# Interface swaps in a nanobody designed against SixA

The target was the phosphohistidine phosphatase SixA from a Gemmatimonadota bacterium.

Target sequence: MLLLLHRHASAHSADPARWPDDTERPLDEKGIDVEHRVARWVRKSDLVPDAILTSPWRRAAESAAILATETRAGALPARCEALAAPPDLEELRHALRRTDGARSVALVGHEPWLGELASLLLTGDPRRVKVDLPKSGVVGLEVEATLDGRTSLLFMMRPKQL

Starting nanobody, numbered sequentially: QVQLQESGGGLVQPGGSLRLSCAASGTILNNFDMGWYRQAPGKERELVASIIRGRYTLYAESVEGRFTISRDNVKNTLYLQMNSLKPEDTAMYYCRDMVKFSWGQGTQVTVSS

This is the structural model for those sequences.
């Protein structure tokens, strides 16, 4: 299974007066533009996911919506609460079973948790390797669908390299 | 919670047109993140069109050039203008809030001679 770890795009700065619930804070204009470019790169690189799981936080959900739309994946982005918390492999296994034999899955979420998930999958320890995933960045992993086998690091893409 | 109600489906001949509406309640959407999906019998739901932040519109290849997604912020309503309809457009059509993951109940579109 190809697993794409995708950090949400740039969002407005925290502002309790505008967004008293910080999970409702949306992408900024720069983030939207960069996310479109990254999503086009995903399409052009033949990395279009069969399924998209996203944190329910607005900045992640908006990034997932742009990814789905620009890649023309047809995939329905689905909410995954596990992506709005520190990595939990049992919760992630449960979420991946709902993708019903998908050969590629995008996980749209946040730092530090996506970097910790990458380290956990690669080494068995969420903190052994620091994965510095920028906003709109993508890490490509090859995994067993059960997440209990060997994980291969395929690539890391930083948006400024596009 | 966003509540969504689709309308405007019906029976139409090939080459005809329909306009679907999706009324949203419970939230005033200044930055619309909405989509239209469809499900034909025996198939999975598929993305038809989306509008992101009320501005970025994209379409499935099968409908590009025939369908237009749009919105009315004052009425809090999403539209899908469907032109040059084909039998393969026959499906239940759903609107979705792509941030709150809410669905409408759907409206049937049937394209048949």

All structures and outcomes were computed from models of the interface rather than measured.

## S50T+Y59Q

The CDR2 mutant S50T+Y59Q ranked better than the starting design and became the parent sequence. Thr50 kept serine's hydrogen bond to target Thr69 and added packing against it, plausibly through its extra methyl group. Gln59 gave up only a marginal contact with target Arg72.

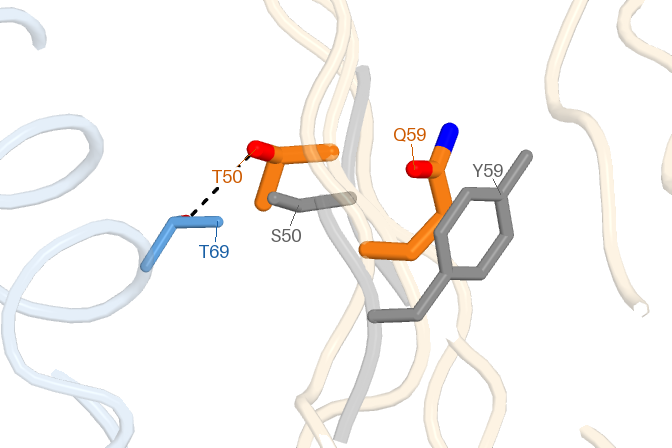
S50T+Y59Q beside target Thr69, with old side chains gray, new ones orange and target residues blue. Throughout, dashed lines are the polar contacts of just the one model drawn; the text counts only contacts that most of the models share.

## I52W+R53Y

Predicted affinity fell sharply with I52W+R53Y. Binder Ile52 had rested on target Ile66, while binder Arg53 had hydrogen-bonded to the backbone of target Leu27. The mutant could not be placed reliably, perhaps because adjacent aromatic rings crowded this surface.

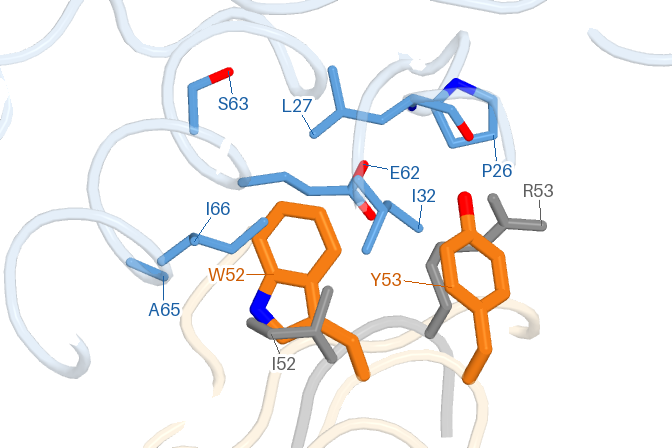
I52W+R53Y laid onto the parent's pose, near target Leu27, Ile32 and Ile66.

## R96W+M98K

In CDR3, R96W+M98K ranked far worse. Binder Arg96 had hydrogen-bonded to the backbone of target Pro77, and binder Met98 had covered target Ala65. No dependable pose emerged, although burying a lysine charge against alanine is one possible cost.

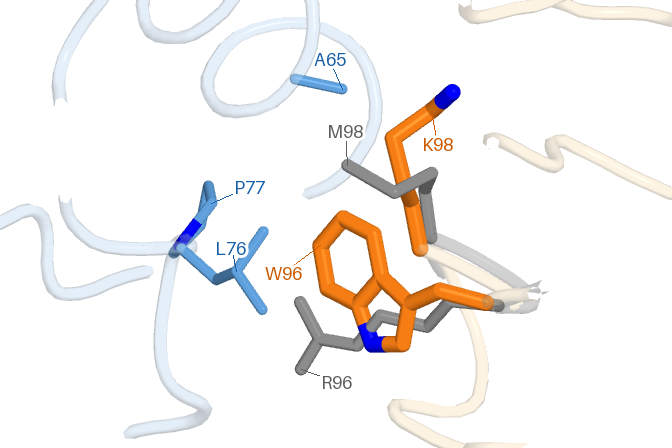
R96W+M98K with target Ala65, Leu76 and Pro77.

## D33A+L58S

D33A+L58S outperformed the parent sequence by a wide margin in silico and replaced it. Ala33 surrendered a salt bridge to target Arg58 but removed a negative charge beside target Glu62. Ser58 exchanged leucine's packing on target His36 and Glu70 for a hydrogen bond to the backbone of target Thr69. Binder Phe32 also settled onto target Ile32, Glu62 and Ile66. Relieved repulsion and a closer fit may both have contributed.

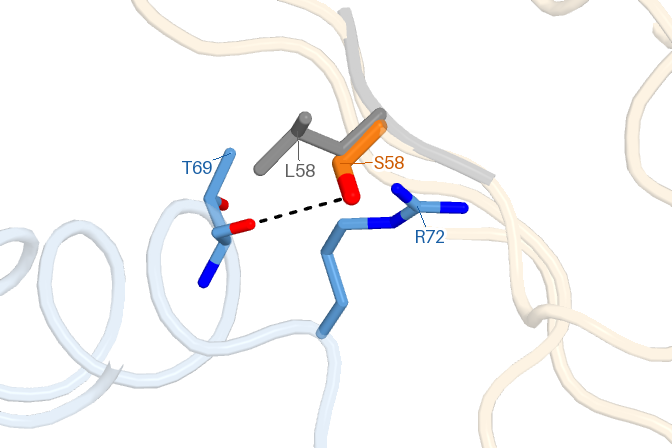
L58S near target Thr69 and Arg72, with the old binder laid onto the new pose.

## Y56R+F101M

The mutant Y56R+F101M underperformed in silico. Arg56 traded packing on target His36 for a salt bridge to target Glu70. Met101 retained most of phenylalanine's partners but lost target Ala61. The new charge pair apparently could not compensate for removing one or both rings.

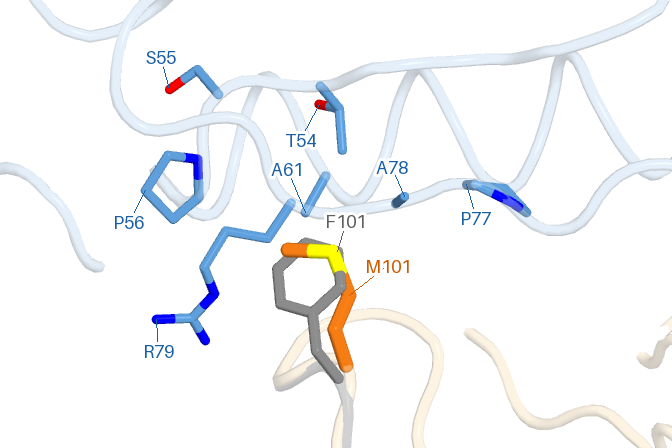
F101M among target Thr54, Pro56, Ala61 and Arg79.

## F32Y+F101Y

With F32Y+F101Y, predicted affinity dropped steeply. Both phenylalanines had lain against partly nonpolar patches, where an added hydroxyl might be buried without a partner. The mutant's pose was too uncertain to confirm this.

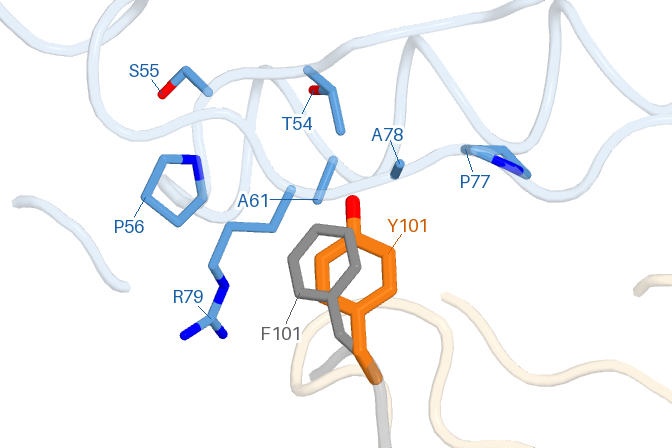
F101Y with target Thr54, Pro56, Ala61 and Arg79.

## R53V+Y56H

R53V+Y56H ranked far below the parent sequence. Valine lost the salt bridge from binder Arg53 to target Glu29 and only grazed target Ile32, whereas His56 still met target His36. Binder Leu47 also lost its backbone hydrogen bond with target Gly74, so the cost may have extended beyond the swaps.

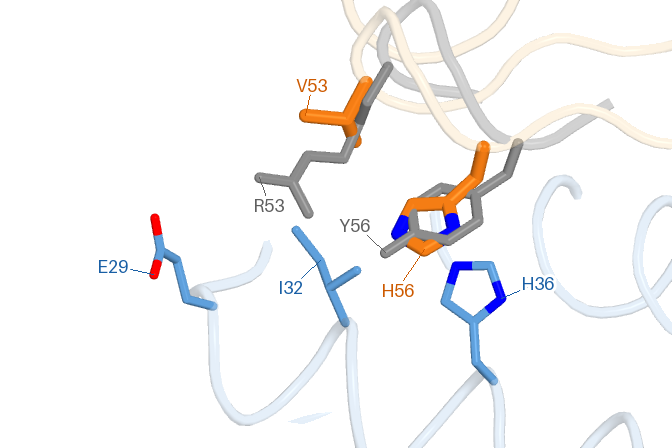
R53V+Y56H beside target Glu29, Ile32 and His36.

## Y56F+F101A

Predicted affinity fell for Y56F+F101A. Phe56 broadened its packing to target Thr69 and Glu70, but Ala101 reached only target Arg79, leaving Thr54, Pro56 and Ala61. Removal of the large CDR3 side chain seemed the likelier cause.

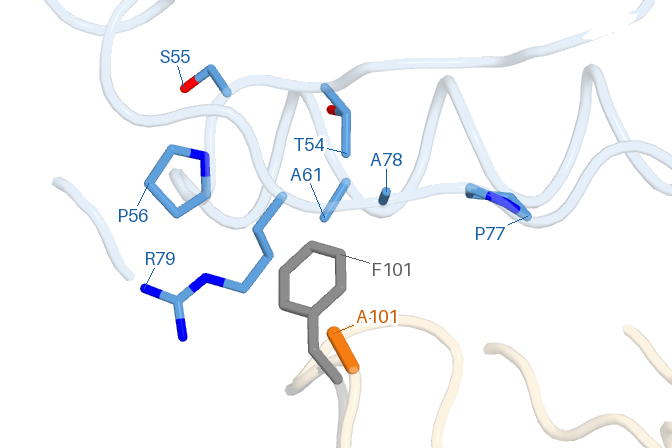
F101A facing target Thr54, Pro56, Ala61 and Arg79.

## F32Y+I52D

F32Y+I52D underperformed heavily in silico. Asp52 hydrogen-bonded to target His36 but abandoned isoleucine's packing on target Ala65, Ile66 and Thr69, a patch probably ill suited to a carboxylate. Tyr32 moved from phenylalanine's site to target Arg58.

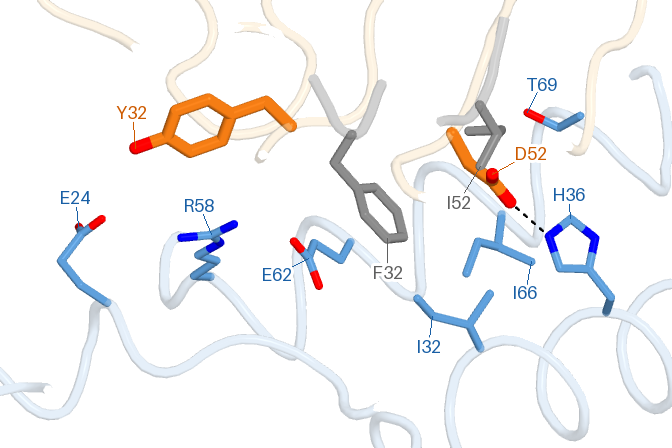
F32Y+I52D with target His36, Arg58, Glu62 and Ile66.

## N30G+I52E

The pair N30G+I52E ranked much worse. Binder position 30 made no lasting contact before or after. Glu52 hydrogen-bonded to target His36 and kept Ile66 but lost Ala65 and Thr69, while binder Phe32 lost its packing. This again suggested that an acid at position 52 disturbed the local fit.

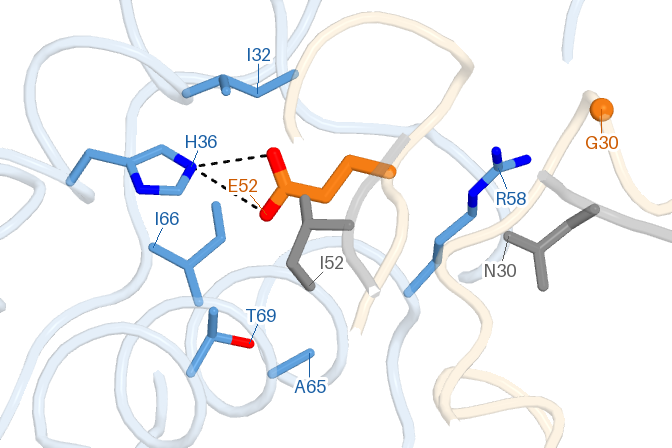
N30G+I52E with target His36, Ala65, Ile66 and Thr69.

## R53G+K100R

A large fall in predicted affinity followed R53G+K100R. Salt bridges from binder Arg53 to target Glu29 and from binder Lys100 to target Glu24 both disappeared. Glycine had no side chain to offer, and Arg100 found no stable partner despite keeping the charge.

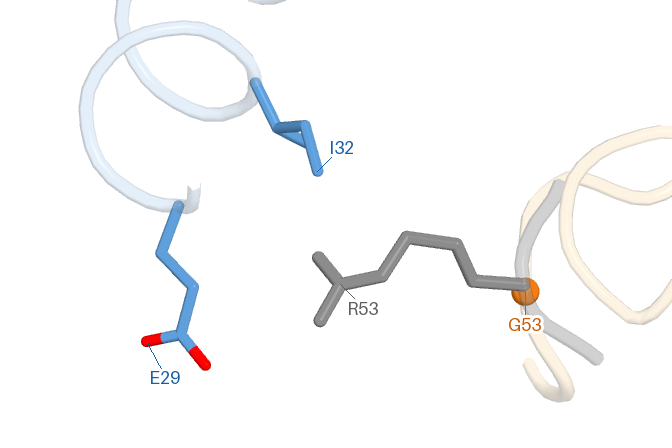
R53G beside target Glu29 and Ile32.

## F32I+K100R

F32I+K100R ranked far worse than the parent sequence. Arg100 kept the bridge to target Glu24 this time, but the new isoleucine only brushed target Arg58 and Glu62. Lost aromatic packing may have mattered, as may the loss of binder Leu47's backbone bond to target Gly74.

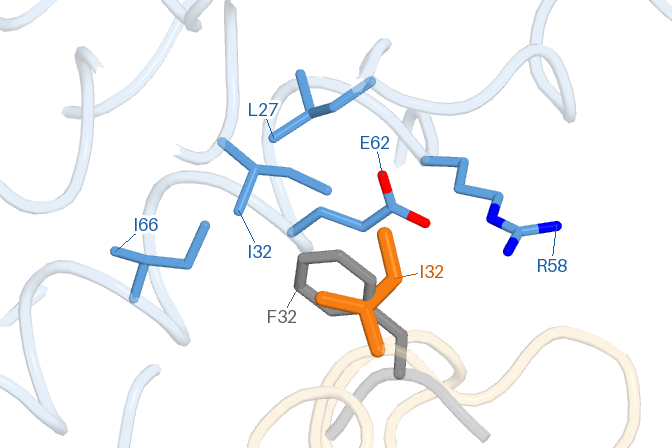
F32I near target Ile32, Arg58, Glu62 and Ile66.

## T50S+R96W

Predicted affinity rose with T50S+R96W, which became the parent sequence. Trp96 gave up arginine's backbone hydrogen bond and lay against target Leu76 and Pro77, a nonpolar surface suited to an indole. The restored Ser50 both bonded to and packed against target Thr69, so threonine's methyl appeared dispensable. Tryptophan's acceptance here pointed to M98K as the earlier liability, although the backgrounds differed.

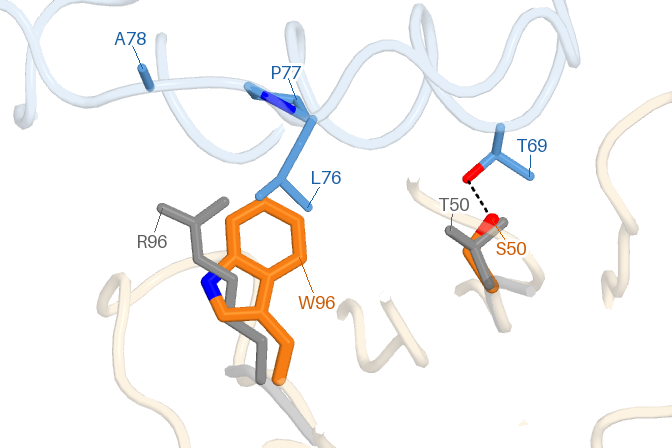
T50S+R96W with target Thr69, Leu76 and Pro77.

## Y56V+M98Q

In silico, Y56V+M98Q greatly underperformed. Binder Tyr56 had by now packed against target His36, Thr69 and Glu70 and hydrogen-bonded to the last. Valine kept none of this, while Gln98 still covered target Ala65, making the missing ring the more evident explanation.

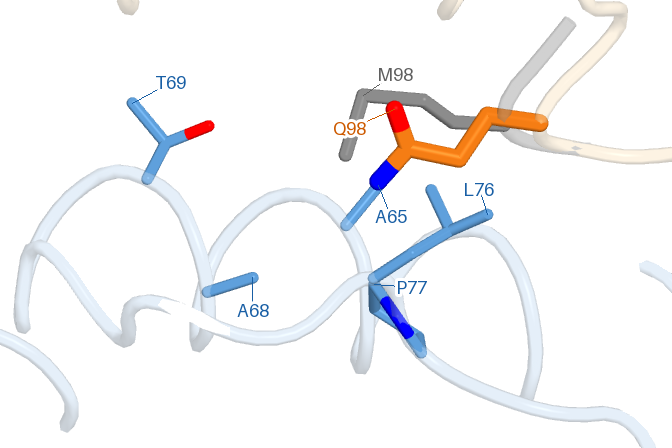
M98Q near target Ala65, Ala68 and Thr69.

## F32Q+S58G

F32Q+S58G left predicted affinity essentially unchanged, and the parent sequence was retained. Gln32 lost the packing on target Ile32, Glu62 and Ile66, Gly58 lost the hydrogen bond to target Thr69, and binder Arg53 released target Glu29. New hydrogen bonds from binder Asn31 to target Arg58 and binder Arg53 to target Leu27 may have compensated. However, both also appeared in poorly ranked mutants, so the contacts did not explain the tie.

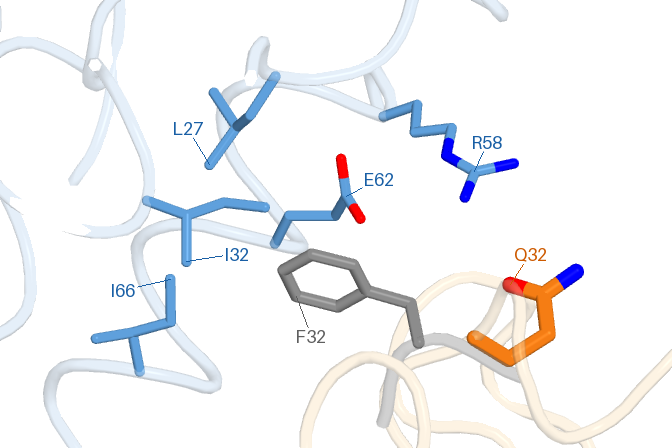
F32Q with target Ile32, Arg58, Glu62 and Ile66.

## I52A+S58D

The mutant I52A+S58D ranked far worse and yielded no trustworthy pose. Alanine was probably too small to cover target Ala65, Ile66 and Thr69 as isoleucine had, and aspartate could not donate a hydrogen bond as serine could.

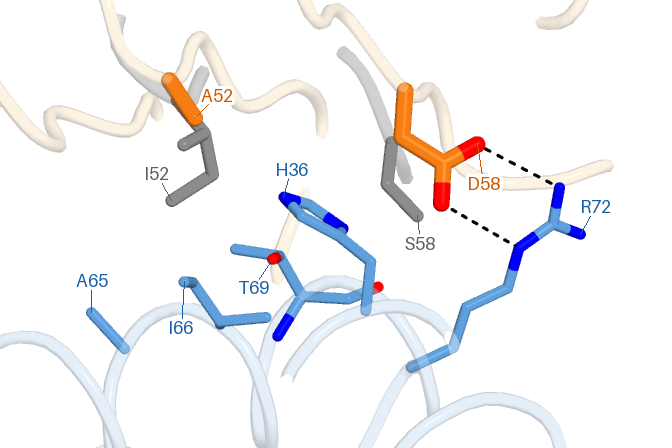
I52A+S58D beside target Ala65, Ile66 and Thr69.

## D33A+L58S+Y59Q+R96W

The best design carried D33A+L58S+Y59Q+R96W, position 50 having reverted to serine. It ranked far better than the start, with a confidently predicted interface.

Final sequence: QVQLQESGGGLVQPGGSLRLSCAASGTILNNFAMGWYRQAPGKERELVASIIRGRYTSQAESVEGRFTISRDNVKNTLYLQMNSLKPEDTAMYYCWDMVKFSWGQGTQVTVSS

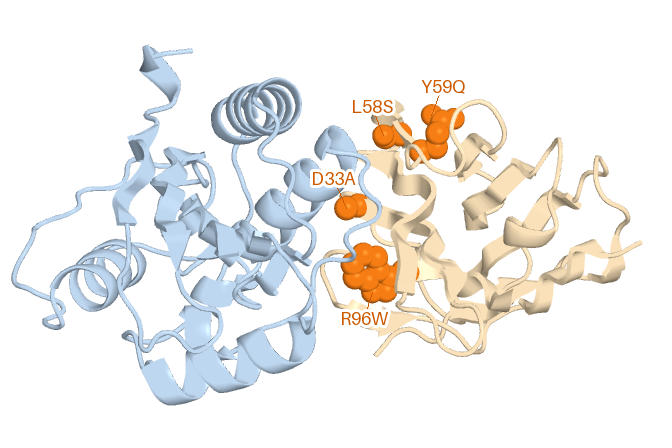
The final complex, with the target pale blue, the binder pale orange and side chains differing from the start as orange spheres.

## What the predictions favored

Because swaps came in pairs, preferences at single positions remained inferences. Along the target helix bearing Ala65, Ile66 and Thr69, the predictions favored a medium-sized hydrophobe at binder position 52, a small hydroxyl side chain at 50 and small uncharged residues at 33 and 58. They favored aromatics at 56, 96 and 101, facing target His36, Leu76 and Ala61 respectively, with methionine at 98. Binder Arg53 and Lys100 supplied long, positive partners for target Glu29 and Glu24. Binder Phe32 packed well but was replaceable in one pairing.

The changes to avoid were acidic, tiny or bulky replacements for binder Ile52, and removal of binder Arg53 or Phe101. Nonaromatic residues at 56, polar ones at 98, tyrosine at 32 and even arginine at 100 likewise appeared only in mutants whose predicted affinity fell.